The target was an AsnC-family transcriptional regulator from Lentibacter.

Target sequence: MSDCVFVQLRCKPGTTYKVAEALLLKELHSELYSTSGEWDLLLKVYVPKGEDVGKFVNERLLDVVGIERSLTTLTFKAF

Starting nanobody, numbered sequentially rather than by an antibody scheme: EVQLVESGGGLVQAGGSLRLSCVASGIDIEGLNMAWYRQPPGNERDWVATITLDGTYYADSVKGRFTVSRDNAKNTLYLQMNSLEPEDTATYYCWDKYDDIWGQGTLVTVSS

Predicted structure:
């Protein structure tokens, strides 16, 4: 069973949509939202069982130009 | 203007160690996603390591031998390379993914 995590991205100004478009090709997220505040994008990610969460996410962000910062938030239980 | 300057490369015997530095100017590297890449002679650039807010990540070929870190006060990214192998011979580059800027590279040669 896959684990659910959230990834928040801060992007270079003016690049958020290009970053979002590049992410569509990475097979990373199940959902992707633009957000207000300190972060520009919010990704909902299902990590395959047995995979290292950090490795799975970061391998898929590796070559995406325009990402300033990323934060992966683990989850424990859905209600 | 953002600039990245790599240093610390050189000739080293197999099994040896080197520490590479990447000094940034024009940008504060604290918290940024930054990476090291390497380009072996006659080959394309390969990813080596990445540092983010939540951790460090490594290519399988260097995991356990290399460590990426940064000193925010010196605005410097480091790559500590241990147990070097001839296959680690390459020009090493640091990369600012935010600005899509590379340094000039520093050559590491590992002799058998």

All structures and outcomes below were predicted by computation, and none was measured in an experiment.

## Variant 1

The binder received Asp54→Glu in CDR2 and Asp100→Asn in CDR3. Asp54 had hydrogen-bonded to the side chain and backbone of target Thr72, while Asp100 had rested against target Val65. The variant fell far behind the starting design in the prediction, so the start remained the running best. No reliable binding arrangement emerged, and the loss could not be assigned to either change.

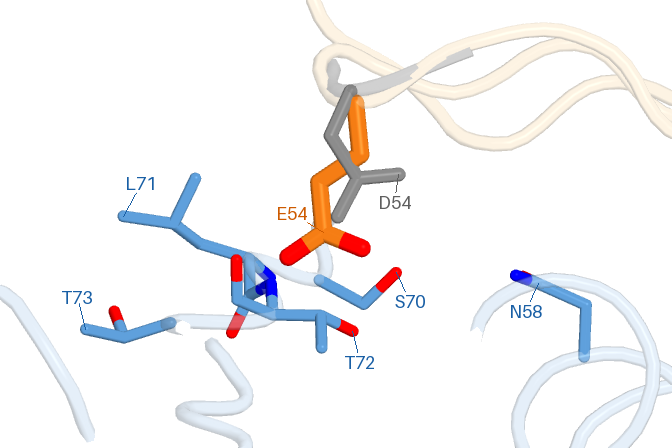
Asp54→Glu overlaid on the earlier pose near target Ser70, Leu71 and Thr72, with the old side chain gray, the new one orange and target residues blue. Throughout, dashed lines are the polar contacts of just the one model drawn; the text follows the consensus of the predictions, so the two can differ.

## Variant 2

Asp54→Glu was now combined with Leu53→Asn in CDR2 and Lys97→Arg in CDR3. Leu53 had touched target Arg69. Lys97 had lain against target Leu62 and hydrogen-bonded to the target backbone at Leu61, Leu62 and Gly66. The combination outperformed the start in silico and became the running best.

Asn53 kept the Arg69 contact and added a hydrogen bond to the backbone of target Ser70. Glu54, one carbon longer than aspartate, lay along target Ser70, Leu71 and Thr72, bonding to both hydroxyl groups and the Thr72 backbone. Arg97 preserved the backbone bonds and settled against target Leu61 and Val64. These gains probably outweighed the contacts that binder Glu30 and Asn33 lost around target Glu68 and Arg69, though no single change could be credited.

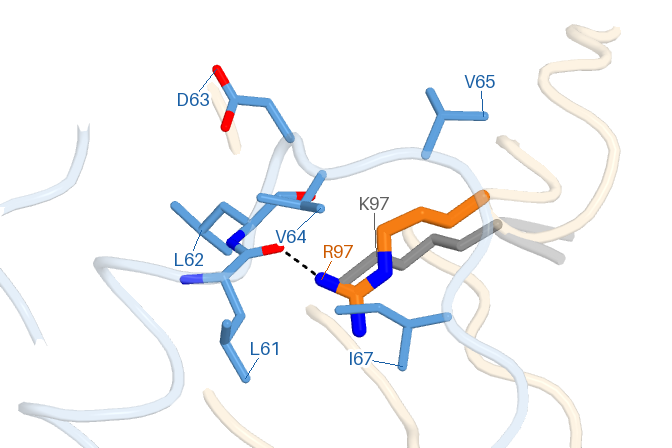
Lys97→Arg beside target Leu61, Leu62 and Val64.

## Variant 3

Asn33→Tyr enlarged a CDR1 residue that now only grazed target Ile67 and Glu68. The change was predicted to be neutral and was not kept. Tyr33 spread along the target from Ile67 to Ser70 and hydrogen-bonded to Ser70, so a broader contact did not by itself make a better design.

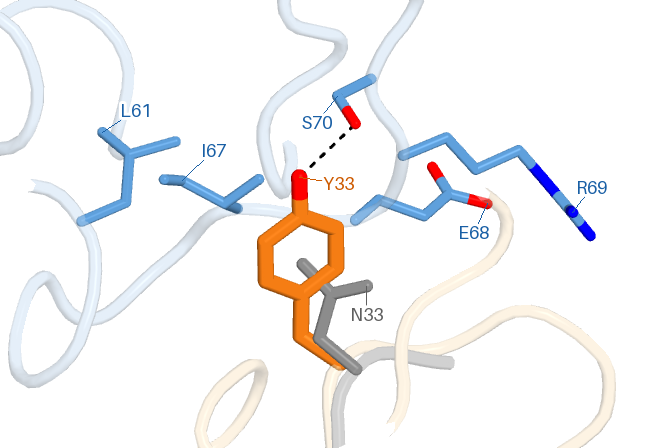
Asn33→Tyr beside target Ile67, Glu68, Arg69 and Ser70.

## Variant 4

Gly31→Asp in CDR1 accompanied Trp95→Leu in CDR3. Gly31 had made slight contact with target Glu68 and Arg69, and Trp95 had leaned on target Asp63 and Val65. The calculation strongly disfavored the pair, which was dropped. The binder could not be placed with confidence. Leucine may have been too small to replace the broad indole ring, but the two changes were not separated here.

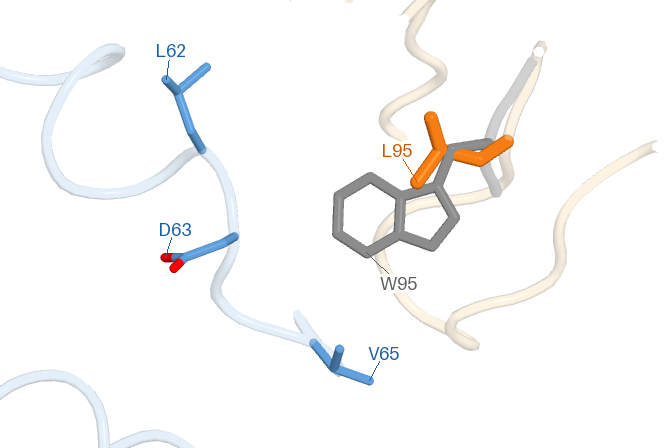
Trp95→Leu overlaid on the earlier pose near target Leu62, Asp63 and Val65.

## Variant 5

Arg97→Trp replaced the binder residue that touched target Leu61 and Val64 and bonded to the backbone of Leu61, Leu62 and Gly66. This was predicted to be severely damaging, and Arg97 stayed. No dependable complex was obtained. A rigid, bulky ring probably could not reach the backbone carbonyls as a long, flexible lysine or arginine could.

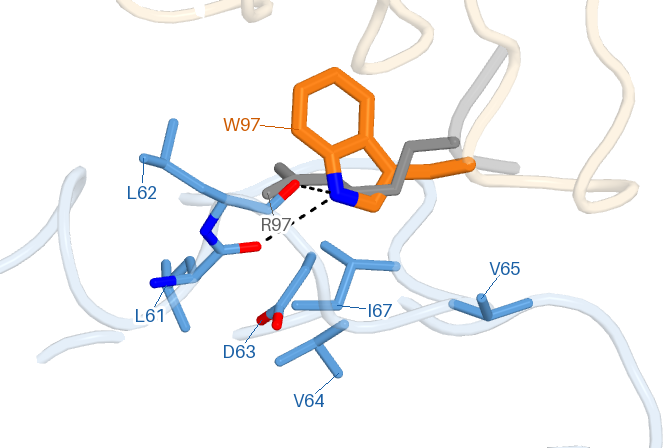
Arg97→Trp among target Leu61, Leu62, Val64 and Ile67.

## Variant 6

Asn33→Ser was paired with Glu54→Ile. Binder Asn33 had brushed target Ile67 and Glu68, whereas Glu54 had hydrogen-bonded to target Ser70 and Thr72. The variant underperformed by a wide margin in silico and was set aside. Its placement was uncertain. Isoleucine's side chain cannot form hydrogen bonds, which made position 54 the likelier cause without clearing Ser33.

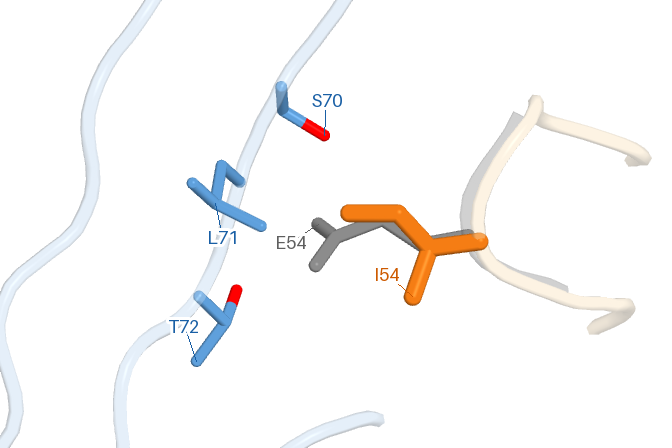
Glu54→Ile overlaid on the earlier pose near target Ser70, Leu71 and Thr72.

## Variant 7

Leu32→Tyr altered a CDR1 residue that scarcely reached target Glu68. It came out ahead in the prediction and became the running best. Tyr32 rested against Glu68, and neighboring binder Asn33 gained a hydrogen bond to the backbone of target Ile67. The larger ring may have helped both through direct contact and by adjusting how the loop sat.

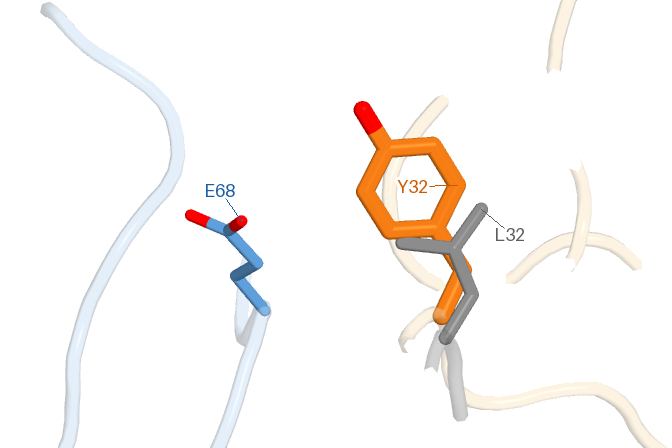
Leu32→Tyr beside target Glu68.

## Variant 8

Tyr32→Val, Glu54→Leu and Tyr57→Val were made together in the binder. Tyr32 had touched target Glu68, Glu54 had bonded to target Ser70 and Thr72, and Tyr57 in CDR2 had covered target Gly54 and Asn58. The set was predicted to be highly deleterious and was discarded. No convincing complex formed. These aliphatic replacements removed both aromatic surface and hydrogen-bonding groups, and either loss could have mattered.

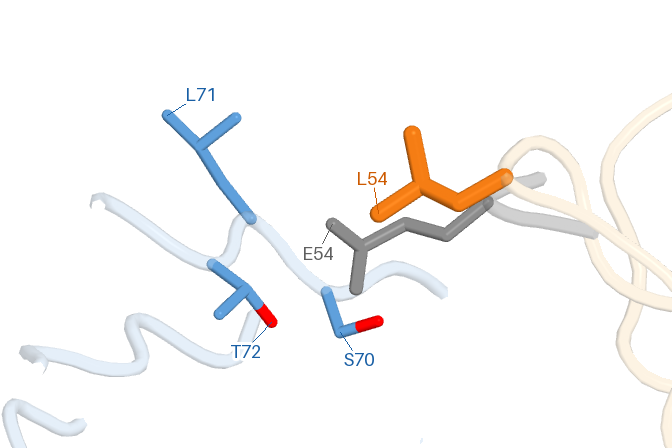
Glu54→Leu overlaid on the earlier pose near target Ser70, Leu71 and Thr72.

## Variant 9

Gly31→Asn came with Asn53→Asp. Binder Gly31 had skimmed target Glu68 and Arg69, while Asn53 had lain against Arg69 and bonded to the backbone of target Ser70. The pair came out far behind in the prediction, leaving the running best unchanged. Without a trustworthy pose, the cause could have been either the added bulk at 31 or the new charge at 53.

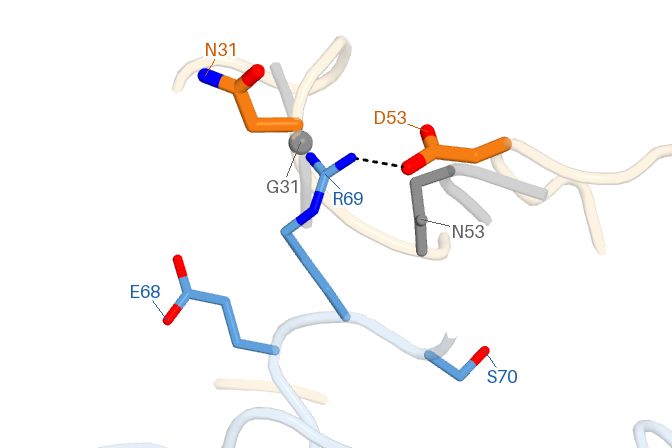
Asn53→Asp and Gly31→Asn near target Glu68, Arg69 and Ser70.

## Variant 10

Asp100→Asn, tried alone, removed the charge from the binder residue that touched target Val65. It was strongly disfavored by the calculation and was not kept. The binder had no well-defined placement. The Val65 contact did not explain why so conservative a change cost so much in this sequence.

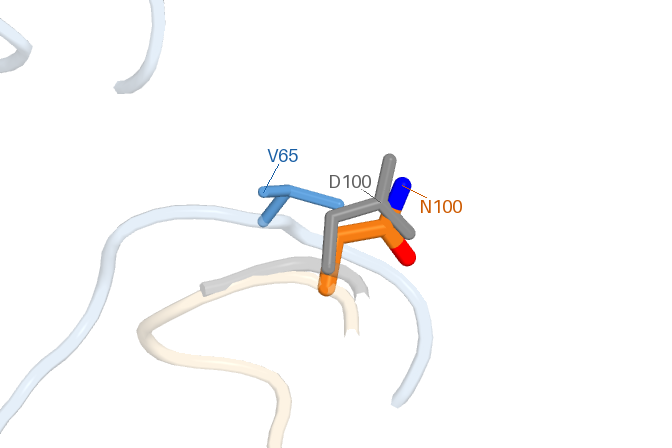
Asp100→Asn beside target Val65.

## Variant 11

Gly31→Asp was tested by itself, where the binder had lightly touched target Glu68 and Arg69. It was predicted to be tolerated, with no gain, so Gly31 stayed. Asp31 only grazed Glu68, and binder Arg97 lost its bond to the backbone of target Leu62. This pointed to Trp95→Leu as the problem in variant 4, although the backgrounds differed at position 32.

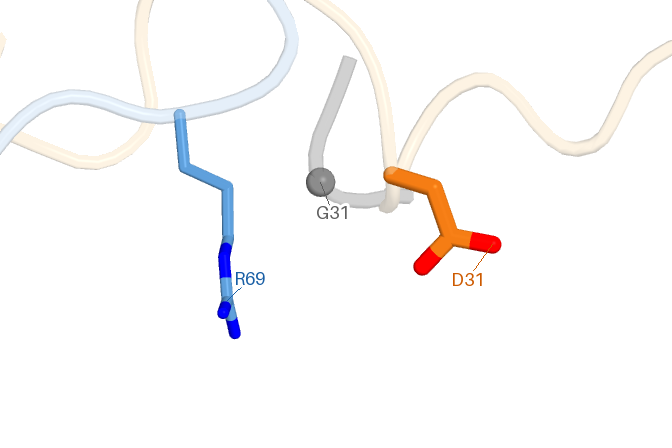
Gly31→Asp near target Arg69.

## Variant 12

Asn53→Asp alone changed the binder amide that met target Arg69 and the Ser70 backbone. The variant greatly underperformed the running best in silico and was dropped. It gave no reliable pose, and this change was enough to account for variant 9. Asparagine can donate a hydrogen bond to a backbone carbonyl and charged aspartate cannot, a loss that any attraction to Arg69 apparently failed to offset.

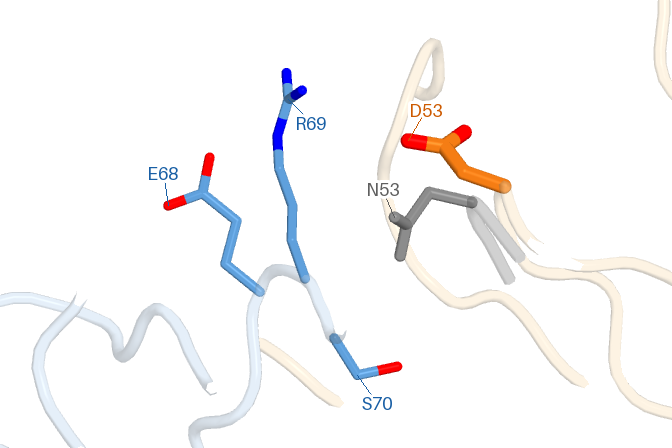
Asn53→Asp near target Glu68, Arg69 and Ser70.

## Variant 13

Met34→Leu in CDR1 was joined by Tyr98→Thr in CDR3. Met34 had no consistent contact with the target, and Tyr98 had lain against target Lys12 and Glu68. The calculation favored the pair, making it the running best.

Leu34 also made no lasting contact. Thr98 fitted against target Ile67 and Glu68, hydrogen-bonded to the Ile67 backbone and paired main chain to main chain with target Gly66. Binder Asn33 gained a bond to the Glu68 backbone, while Tyr32 eased away from Glu68 and Arg97 lost its bond to target Leu62. The smaller threonine plausibly let CDR3 approach the target backbone, but an indirect contribution from Leu34 remained possible.

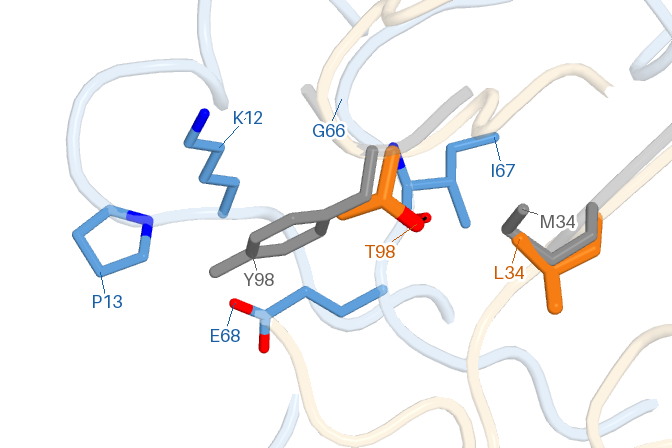
Tyr98→Thr and Met34→Leu with target Lys12, Gly66, Ile67 and Glu68.

## Variant 14

Gly31→Asp was applied to the new running best, in which the glycine still brushed target Glu68 and Arg69. It came out about level in the prediction and was not adopted. This time Asp31 formed a salt bridge with Arg69. Such a pair may gain little if it merely replaces both charges' interactions with water.

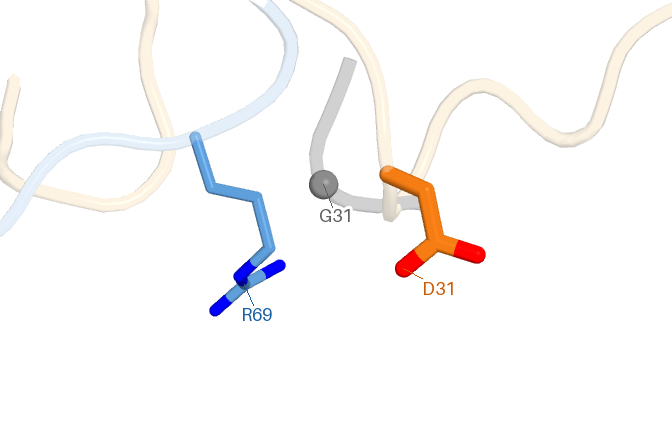
Gly31→Asp beside target Arg69.

## Variant 15

The binder took Glu54→His, Tyr57→Ser and Asp100→Glu. Glu54 had engaged target Ser70 through Thr72, Tyr57 had covered target Gly54 and Asn58, and Asp100 had touched target Val65. Together the changes were predicted to be very damaging, and none was retained. The complex could not be modelled with confidence. Three separate contact patches had been altered at once, so the cause stayed unresolved.

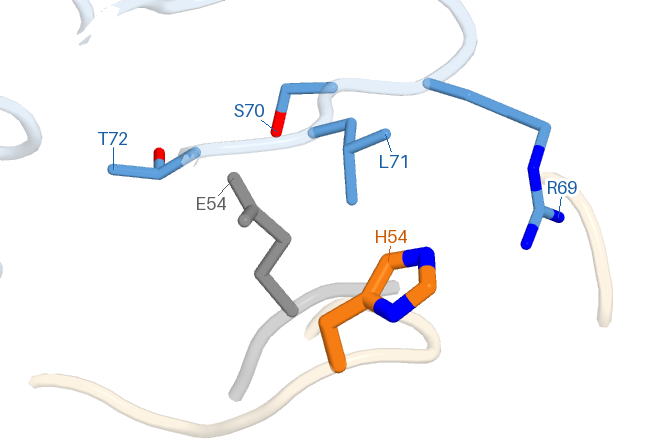
Glu54→His overlaid on the earlier pose near target Arg69 through Thr72.

## Variant 16

This variant combined Gly31→Asp, Asn33→Gly, Thr50→Leu and Asp100→Asn. Binder Gly31 had skimmed target Glu68 and Arg69, and Asn33 had bonded to the target backbone at Ile67 and Glu68. Thr50 in CDR2 had hardly reached target Asn58 and Leu62, and Asp100 had touched target Val65. The set was predicted to be advantageous and became the running best.

Asp31 lay against Arg69 in a salt bridge, Gly33 only grazed Glu68, Leu50 pressed against Asn58 and Leu62, and Asn100 kept the Val65 contact. Binder Tyr57 also gained a hydrogen bond to Asn58, and Arg97 a contact with Ile67. Leucine plausibly filled space against the target helix, but its effect was not isolated. Asp100→Asn, so costly in variant 10, was accommodated here for reasons the contacts did not reveal.

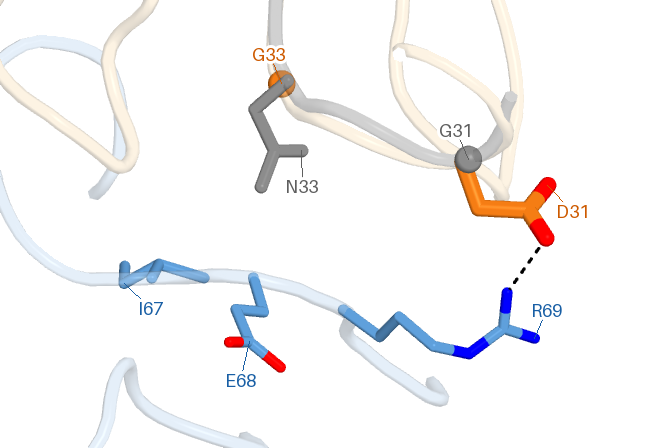
Gly31→Asp and Asn33→Gly near target Ile67, Glu68 and Arg69.

## Variant 17

Leu50→Thr and Asn53→Gly shortened two CDR2 residues. Leu50 had sat against target Asn58 and Leu62, and Asn53 had met target Arg69 and the Ser70 backbone. The variant trailed far behind in the prediction and was discarded. Thr50 made only faint contact, Gly53 made none consistently, and binder Tyr57 lost its hydrogen bond to Asn58. Both changes probably contributed, in unknown proportions.

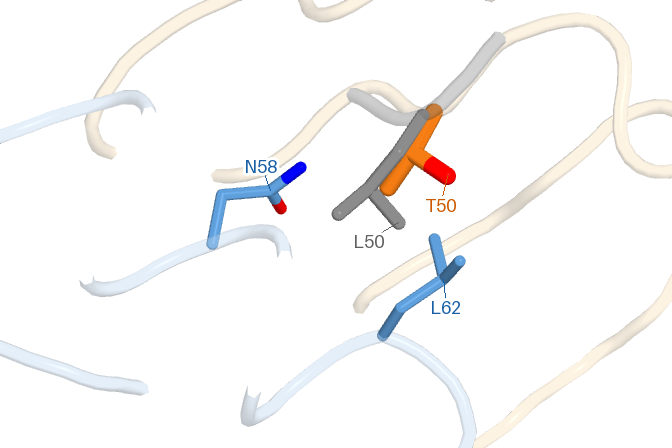
Leu50→Thr beside target Asn58 and Leu62.

## Variant 18

Arg97→Val replaced the binder residue that now touched target Val64 and Ile67 and bonded to the backbone of Leu61 and Gly66. The calculation heavily disfavored it, so Arg97 remained. No credible pose was found. Short, branched valine presumably lacked both the reach and the side-chain donor needed at the Leu61 carbonyl.

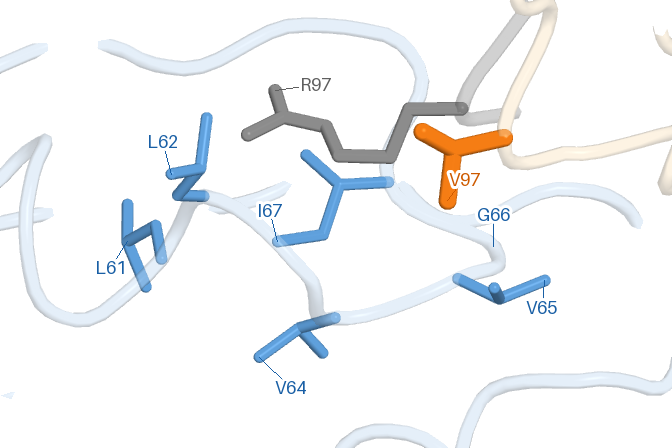
Arg97→Val overlaid on the earlier pose near target Leu61, Val64, Gly66 and Ile67.

## Variant 19

Tyr32→Arg, Gly33→Leu and Arg97→Met were introduced together. Binder Tyr32 and Gly33 had only brushed target Glu68, while Arg97 had engaged target Leu61, Val64, Gly66 and Ile67. The variant underperformed severely in silico and was not kept.

Arg32 made no stable contact, and Leu33 touched Ile67. Met97 lay against Leu61 and kept the main-chain bond with Gly66, but lost the hydrogen bond to Leu61. Binder Trp95 lost contact with target Val65, while Trp47 gained one with target Glu59. Losing the donor at 97 was a plausible cause, though the CDR1 changes may have shared the blame.

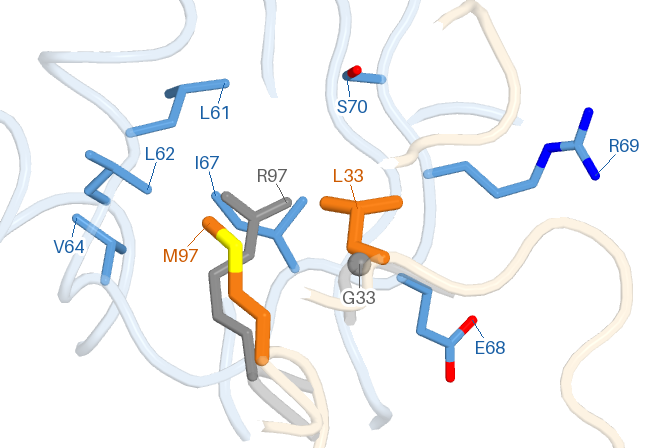
Arg97→Met and Gly33→Leu near target Leu61, Val64, Ile67 and Glu68.

## The best design and what the predictions favored

Variant 16 was the best overall and came out far ahead of the start in the prediction. It carried Gly31→Asp, Leu32→Tyr, Asn33→Gly, Met34→Leu, Thr50→Leu, Leu53→Asn, Asp54→Glu, Lys97→Arg, Tyr98→Thr and Asp100→Asn, and its interface was modelled with confidence.

Final sequence: EVQLVESGGGLVQAGGSLRLSCVASGIDIEDYGLAWYRQPPGNERDWVALITNEGTYYADSVKGRFTVSRDNAKNTLYLQMNSLEPEDTATYYCWDRTDNIWGQGTLVTVSS

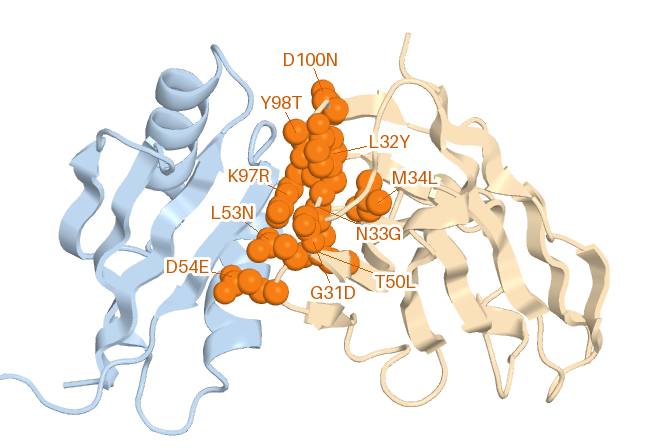
The final complex, with the target pale blue, the binder pale orange and side chains that differ from the start as orange spheres.

The predictions favored a binder that hydrogen-bonded to the target's exposed backbone. In CDR3, that meant a long, flexible donor such as Arg97 reaching target Leu61, with a small polar Thr98 against target Gly66 and Ile67. In CDR2, it meant a neutral amide at 53 and a glutamate at 54 along the target strand from Arg69 to Thr72.

Around these bonds, the favored design placed large nonpolar or aromatic side chains: Trp47 and Leu50 on target Leu62, Tyr57 on target Gly54 and Asn58, and Trp95 on target Asp63 and Val65. None of these was tested alone, whereas tyrosine at binder position 32 did improve on leucine by itself. Binder Asp31, Asp60 and Asp99 formed salt bridges with target Arg69, Lys55 and Lys12, respectively, although Asp31 alone brought no gain.

The calculations argued against tryptophan or valine at binder position 97 and aspartate at 53. They also disfavored every combination that replaced Glu54, Tyr57 or Trp95. Position 100 called for caution, since asparagine there was highly damaging in one sequence yet part of the best design.